Researcher: The target is a cupin domain-containing protein from Gammaproteobacteria.

Target sequence: MALVLNVQNAIIPEHKHEHETATSILKGSLKLTVNNRIVYLHAGDSFIIPSWAVHHAIALEPSEVIDVYTPVREDYVARQNGVIKTYL

Starting minibinder: STELVTRTLQAPADIPPSRAEEVADAVAEVIEELRGLRLIQARMERRRSPDGQTFIVRMVFERLN

A model of the two together, with the target as the first chain:
């Protein structure tokens, strides 16, 4: 699942979660901190945030960001229910 | 003339190379849909940095017109 975010002078609070997240910068710049590592991302950059990694981010300028959640496929939905789901 | 767009995806050491490839494919599909691009090349490159990053997937897209 992908979420498109428009971030302007925003602080994304520190949090963690089970799913991996690929953060992709379409416009602007992001200061991303993941497990005490600072990564600066500019337009065209993406970074994989590992499962359960503590992270937060600060938009350094008006930005457009895509967060792609992994696993995003129907795999573990099917495993949870014991059924393979097919999208039409 | 064909315009090429290059994007990178960084994978920290915690992420296996095969997983980084899977995630890059998912990101590329979203970018293709949102930006009217078509992925024409993806290359995994090993990188060593002071930050401990180990892999970069360099993706090259062509613009659809």
């Amino acid at each position: 699942m992908a979420l498109v975010l428009n971030v302007q002078n925003a602080i994304i609070p520190e949090h963690k979660h089970e799913h991996e997240t690929a953060t992709s910068i379409l416009k602007g710049s992001l200061k991303l901190t993941v497990n005490n590592r600072i990564v600066y991302l500019h337009a065209g950059d993406s970074f994989i945030i590992p499962s359960w990694a503590v992270h937060h981010a600060i938009a350094l300028e008006p930005s457009e960001v895509i967060d792609v959640y992994t696993p995003v496929r129907e795999d573990y939905v099917a495993r949870q229910n014991g059924v393979i789901k097919t999208y039409l | 003339s064909t315009e090429l767009v290059t994007r990178t995806l960084q994978a920290p050491a915690d992420i296996p190379p095969s997983r980084a490839e899977e995630v890059a494919d998912a990101v590329a599909e979203v970018i293709e849909e949102l930006r009217g691009l078509r992925l024409i090349q993806a290359r995994m490159e090993r990188r060593r940095s002071p930050d401990g990053q180990t892999f970069i997937v360099r993706m090259v897209f062509e613009r659809l017109n």

Modeller: All structures and effects on binding discussed here are computed predictions, not laboratory measurements.

Researcher: What does p.Arg35Glu do in the binder's first helix?

Modeller: Predicted binding is improved, so this becomes the parent sequence. Arg35 grazes the target's Leu26 and Glu64, whereas Glu35 brushes only Leu26, and the pose shifts. These faint contacts do not explain the gain.

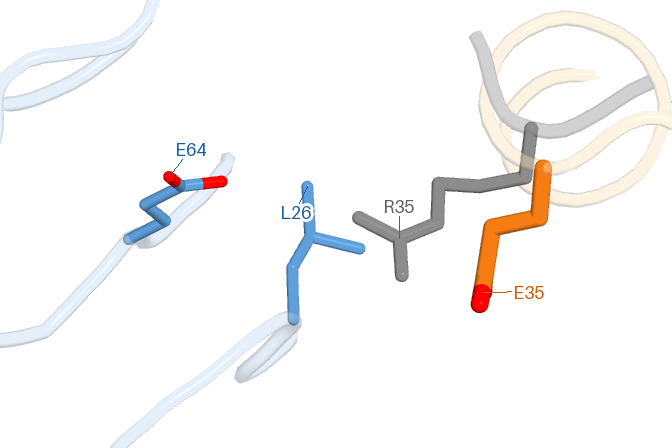
The p.Arg35Glu change beside target Leu26 and Glu64, with close-ups showing old side chains gray, new ones orange and target residues blue. Dashes in these pictures mark polar contacts in a single prediction; the text goes by what most predictions agree on, which may be fewer bonds.

Researcher: And p.Ala20Leu, in the same helix?

Modeller: It ranks far lower. Ala20 only just reaches target Ile48, and with leucine the binder has no reliable placement. There may be too little room for a larger side chain.

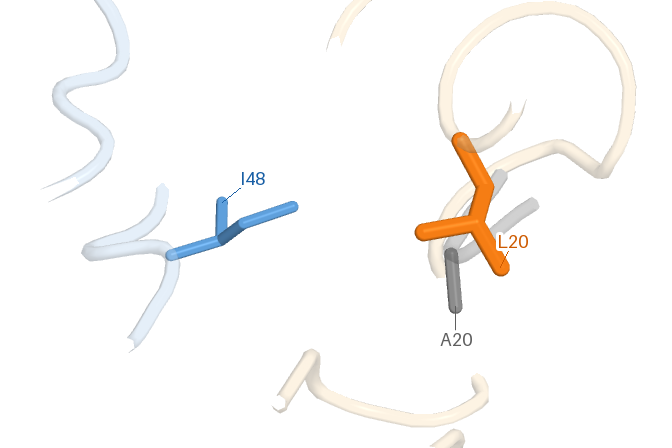
The p.Ala20Leu change with target Ile48.

Researcher: How does the neighbouring p.Arg19Leu fare?

Modeller: Predicted affinity falls sharply, and no dependable pose emerges. Arg19 forms a salt bridge with target Glu20, hydrogen-bonds to Thr70 and rests against Pro71. Leucine can supply neither the charge nor the hydrogen bond, which probably explains the loss.

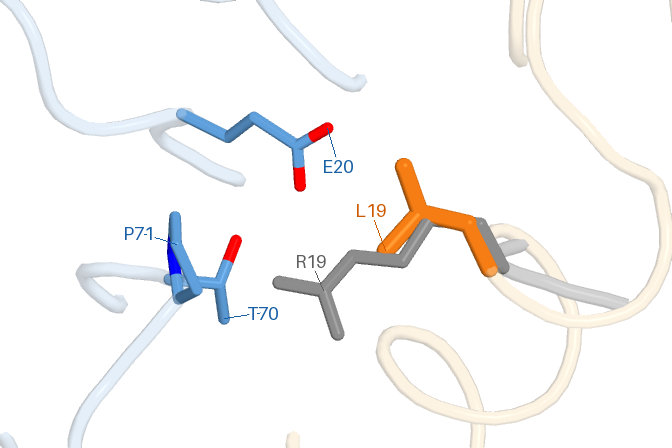
The p.Arg19Leu variant laid onto the parent's pose, with target Glu20, Thr70 and Pro71.

Researcher: What about combining p.Leu9Gln, p.Arg19Gln and p.Val30Ala?

Modeller: The variant ranks much lower, with its docking uncertain. In the parent, Leu9 on the first strand lies against target Ser46 and Ile48, and helical Val30 against Met1 and Val68. The changes reduce nonpolar surface and remove Arg19's charge, but none can be blamed individually.

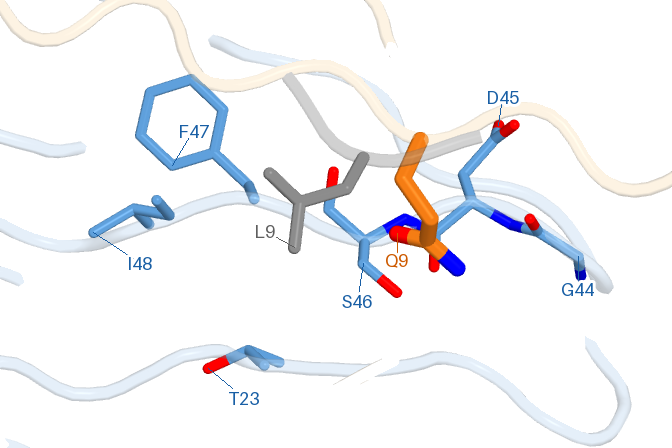
The p.Leu9Gln change laid onto the parent's pose, with target residues including Ser46, Phe47 and Ile48.

Researcher: Take p.Arg7Leu and p.Leu9Met in the first strand, with p.Ala26Leu in the helix.

Modeller: Predicted binding is essentially unchanged, and the parent stays. Leu7 adds target Ser24 and Ser46 to the Gly44 contact, while flexible Met9 keeps leucine's partners. Ala26 skims target Val68; Leu26 instead meets Thr70. The pose shifts, binder Thr8 loses its hydrogen bond to Asp45, and Glu35 nears the like-charged target Glu64, so gains and losses may cancel.

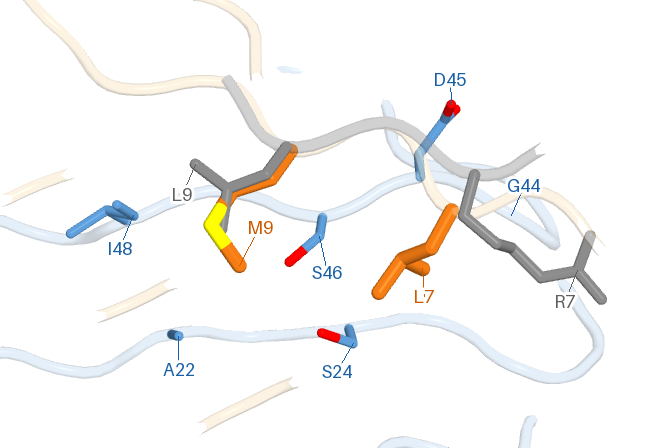
The p.Arg7Leu and p.Leu9Met changes with target residues including Ser24, Gly44, Ser46 and Ile48.

Researcher: How about p.Leu9Ile, p.Asp14Phe and p.Leu34Trp?

Modeller: The modelled interface deteriorates severely. Ile9 retains target Ser46 and Ile48, and Phe14, in the loop after the strand, still touches Pro50. Helical Trp34 reaches beyond Ile66 to target Leu3 and Leu26, while binder Ile15 loses Ile48. The contacts identify no clear culprit, but extra bulk is evidently no guarantee of a better fit.

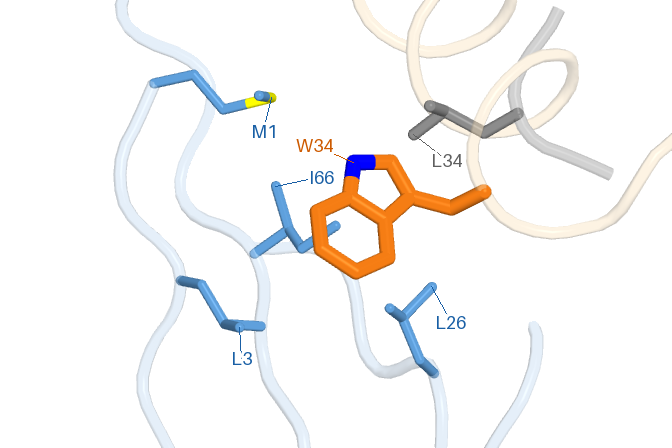
The p.Leu34Trp change with target Met1, Leu3, Leu26 and Ile66.

Researcher: What happens with p.Val23Ser in the helix?

Modeller: Predicted affinity falls. Val23 nestles against target Ile48 and Thr70. Serine keeps Ile48 and hydrogen-bonds to Glu20, but loses Thr70. The new bond apparently cannot replace valine's nonpolar packing.

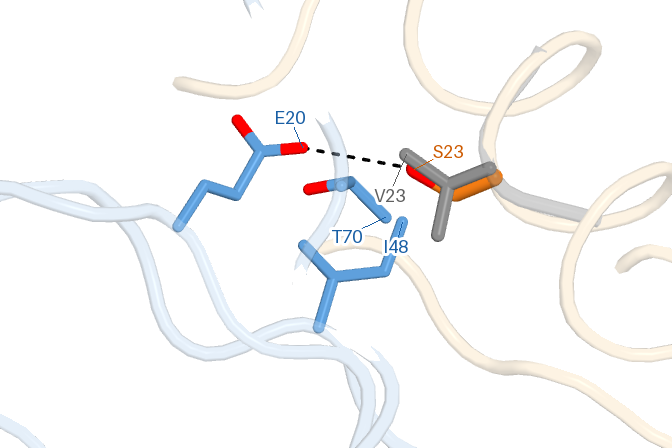
The p.Val23Ser change with target Glu20, Ile48 and Thr70, the old binder laid onto the new pose.

Researcher: And p.Pro12Ile, in the loop after the first strand?

Modeller: It is predicted to be highly damaging, leaving no trustworthy pose. Pro12 sits against target Phe47, Ile48 and Pro50. Isoleucine is also nonpolar, so the ring's shape or its restraint on the backbone probably matters.

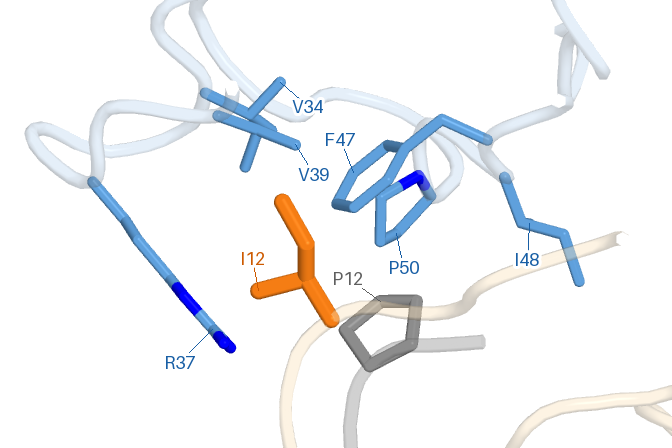
The p.Pro12Ile change with target residues including Phe47, Ile48 and Pro50.

Researcher: What does p.Asp51Trp do, in a later loop?

Modeller: It is predicted to be tolerated, ranking about level with the parent, which is retained. Asp51's salt bridge to target Arg37 gives way to tryptophan packing against that arginine. The pose shifts, and binder Arg19 gains a hydrogen bond to Pro71's backbone. These interactions may compensate for the lost charge pair.

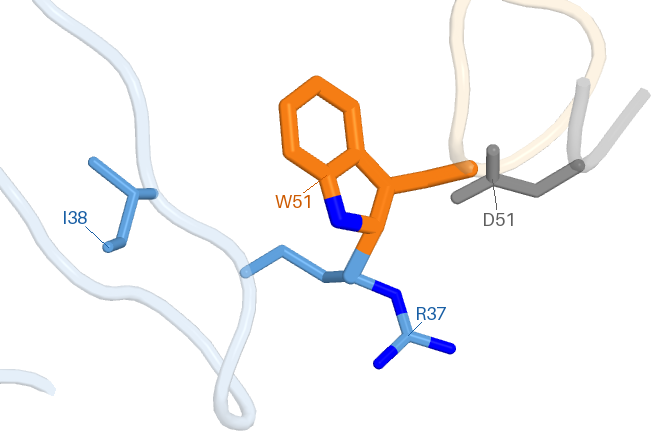
The p.Asp51Trp change with target Arg37 and Ile38.

Researcher: How does p.Leu9Trp compare?

Modeller: Predicted binding is greatly reduced, and the binder finds no convincing position. Leucine fits against target Ser46 and Ile48, where a large, rigid indole ring may be too bulky.

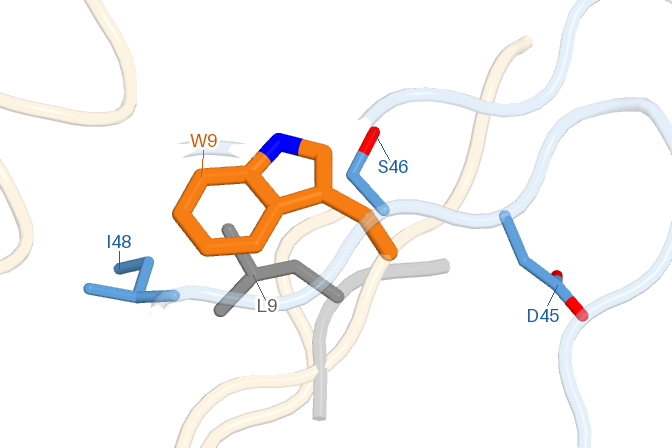
The p.Leu9Trp change with target Asp45, Ser46 and Ile48.

Researcher: What about the loop changes p.Ala11Gly, p.Ala13Pro and p.Ile15Val together?

Modeller: The modelled interface improves, and all three enter the parent sequence. Gly11 lightly touches target Phe47 as well as Ile48. Pro13 meets Arg37, where alanine had no steady partner, and Val15 keeps Ile48 but releases Pro50.

Elsewhere, binder Leu9 gains Phe47 and Phe55 gains Ile48, while Pro12 loses Ile48, Asp14 loses Pro50 and Val27 loses Val68. The loop may sit better overall, though no single change can take the credit.

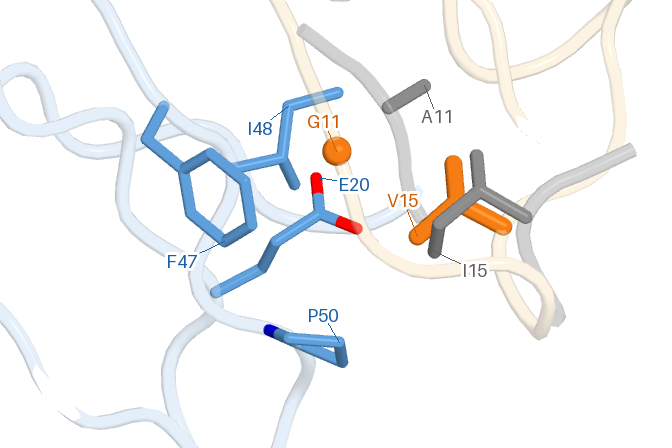
The p.Ile15Val and p.Ala11Gly changes with target Glu20, Phe47, Ile48 and Pro50.

Researcher: Consider p.Arg7His, p.Gly11Ala and p.Glu62Arg.

Modeller: Predicted affinity holds about steady, so the parent stands. His7 keeps target Gly44 and adds a hydrogen bond to Ser46. Ala11 grazes only Ile48, and position 62, on the third strand, has no lasting contact either way. Binder Pro12 and Val27 recover their lost contacts, but Leu9 and Phe55 give up their new ones, and Thr8 loses its bond to Asp45. Gly11 seems dispensable in this combination.

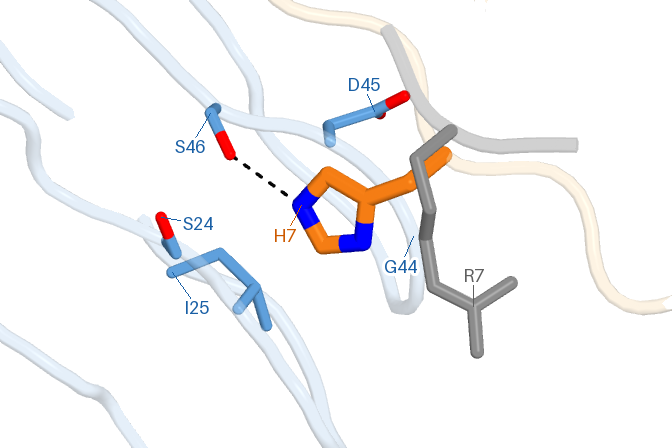
The p.Arg7His change with target residues including Gly44, Asp45 and Ser46.

Researcher: And p.Val23Ala?

Modeller: It ranks lower. Alanine still touches target Ile48 and Thr70, but offers less surface. As with serine, a side chain smaller than valine probably underfills this site.

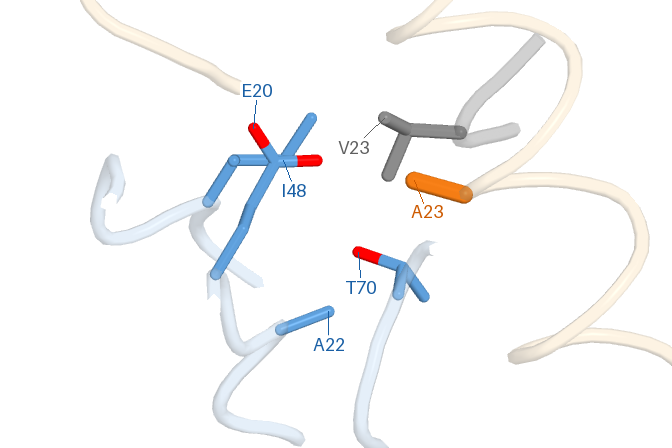
The p.Val23Ala change with target Glu20, Ala22, Ile48 and Thr70.

Researcher: What if p.Arg7His comes with the helix changes p.Glu29Arg and p.Val30Ala?

Modeller: Predicted binding is reduced. His7 touches target Gly44 and Asp45 and again bonds to Ser46, while position 29 makes no steady contact before or after. Ala30 meets target Met1 instead of Val68, and new packing by binder Val27, Leu34 and Glu35 does not rescue the variant. Shrinking Val30 is a plausible cause, but it is not isolated.

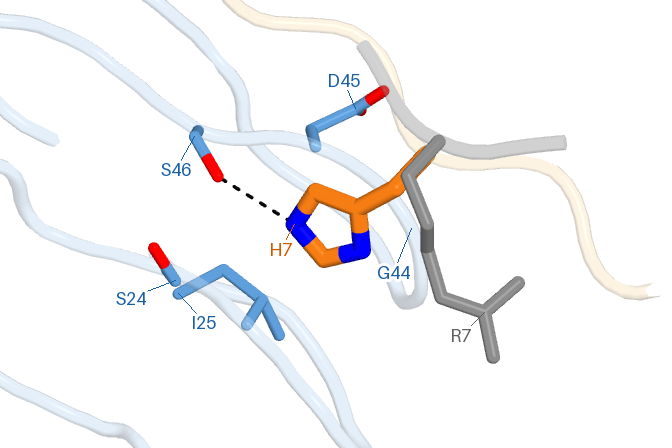
The p.Arg7His change beside target residues including Ser24, Gly44, Asp45 and Ser46.

Researcher: How do p.Pro17Arg, p.Val23Ala and p.Asp25Asn fare, all in the first helix?

Modeller: Predicted affinity drops steeply, and the pose shifts. Position 17 remains without a stable partner, and Ala23 keeps target Ile48 and Thr70. Asn25 makes contacts that aspartate lacked, bonding to the target's Gly82 backbone and touching Val83. The loss exceeds that from p.Val23Ala alone, suggesting that one or both other changes contribute.

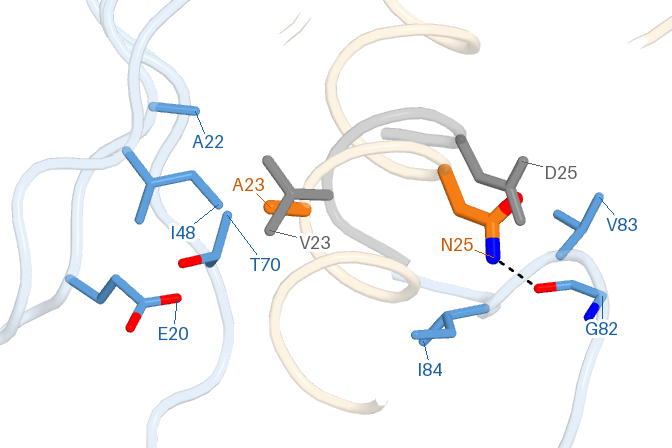
The p.Val23Ala and p.Asp25Asn changes with target residues including Ile48, Thr70, Gly82 and Val83.

Researcher: What about p.Thr54Arg on the third strand?

Modeller: The modelled interface deteriorates. Thr54 only skims target Arg37, whereas arginine hydrogen-bonds to Ile38's backbone and lies against Val39. Those additions do not explain the loss, though placing positive charge near Arg37 might.

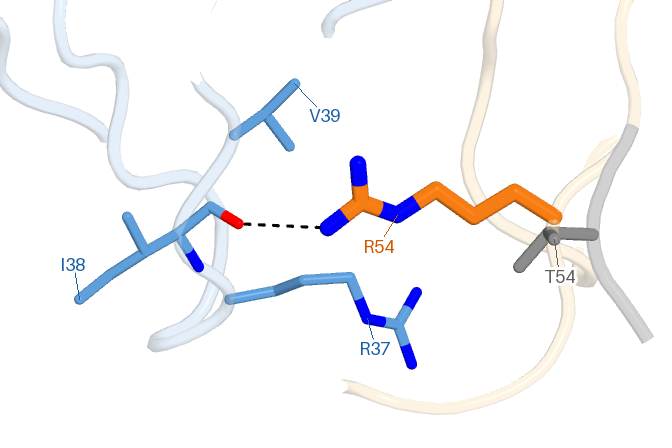
The p.Thr54Arg change with target Arg37, Ile38 and Val39.

Researcher: And p.Gln10His on the first strand?

Modeller: This is predicted to be damaging. Like glutamine, histidine makes backbone hydrogen bonds with target Ser46 and Ile48 and rests on Phe47. Binder Val27 even regains Val68, so the contacts leave the decline unexplained.

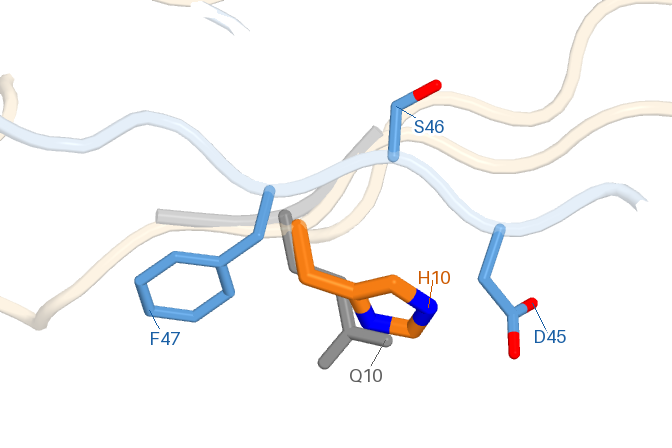
The p.Gln10His change with target Asp45, Ser46 and Phe47.

Researcher: Which design ranks highest overall?

Modeller: The one carrying p.Arg35Glu, p.Ala11Gly, p.Ala13Pro and p.Ile15Val. It ranks far above the start, and its interface is predicted with confidence.

Final sequence: STELVTRTLQGPPDVPPSRAEEVADAVAEVIEELEGLRLIQARMERRRSPDGQTFIVRMVFERLN

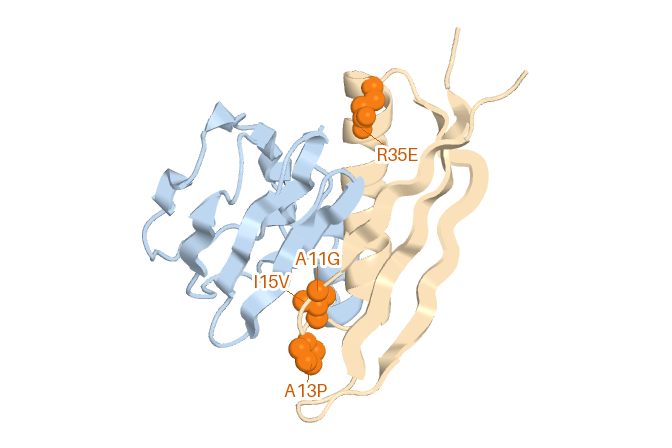
The whole final complex, with the target pale blue, the binder pale orange and side chains differing from the start as orange spheres.

Researcher: What does this target want from a binder?

Modeller: The predictions favor a strand that pairs through binder Thr8 and Gln10 with the target backbone at Gly44, Ser46 and Ile48. Glutamine is preferred over histidine at position 10. Position 9 suits leucine, with methionine tolerated in combination. The following loop does best with Pro12 against target Phe47 and Pro50, together with Gly11, Pro13 and Val15 as a set.

On the helix, the predictions favor positively charged Arg19 facing target Glu20, a small residue at position 20, and valine's nonpolar bulk at 23 against Ile48 and Thr70. Binder Val30 and Leu34 cover target Val68 and Ile66, although neither is changed alone, and glutamate is preferred over arginine at 35. Positions 7 and 51 appear more permissive.

The predictions argue against enlarging Ala20, shrinking Val23, putting tryptophan at 9 or arginine at 54, and swapping Pro12 or Arg19 for an aliphatic chain. Extra contacts alone are a poor guide to predicted binding here.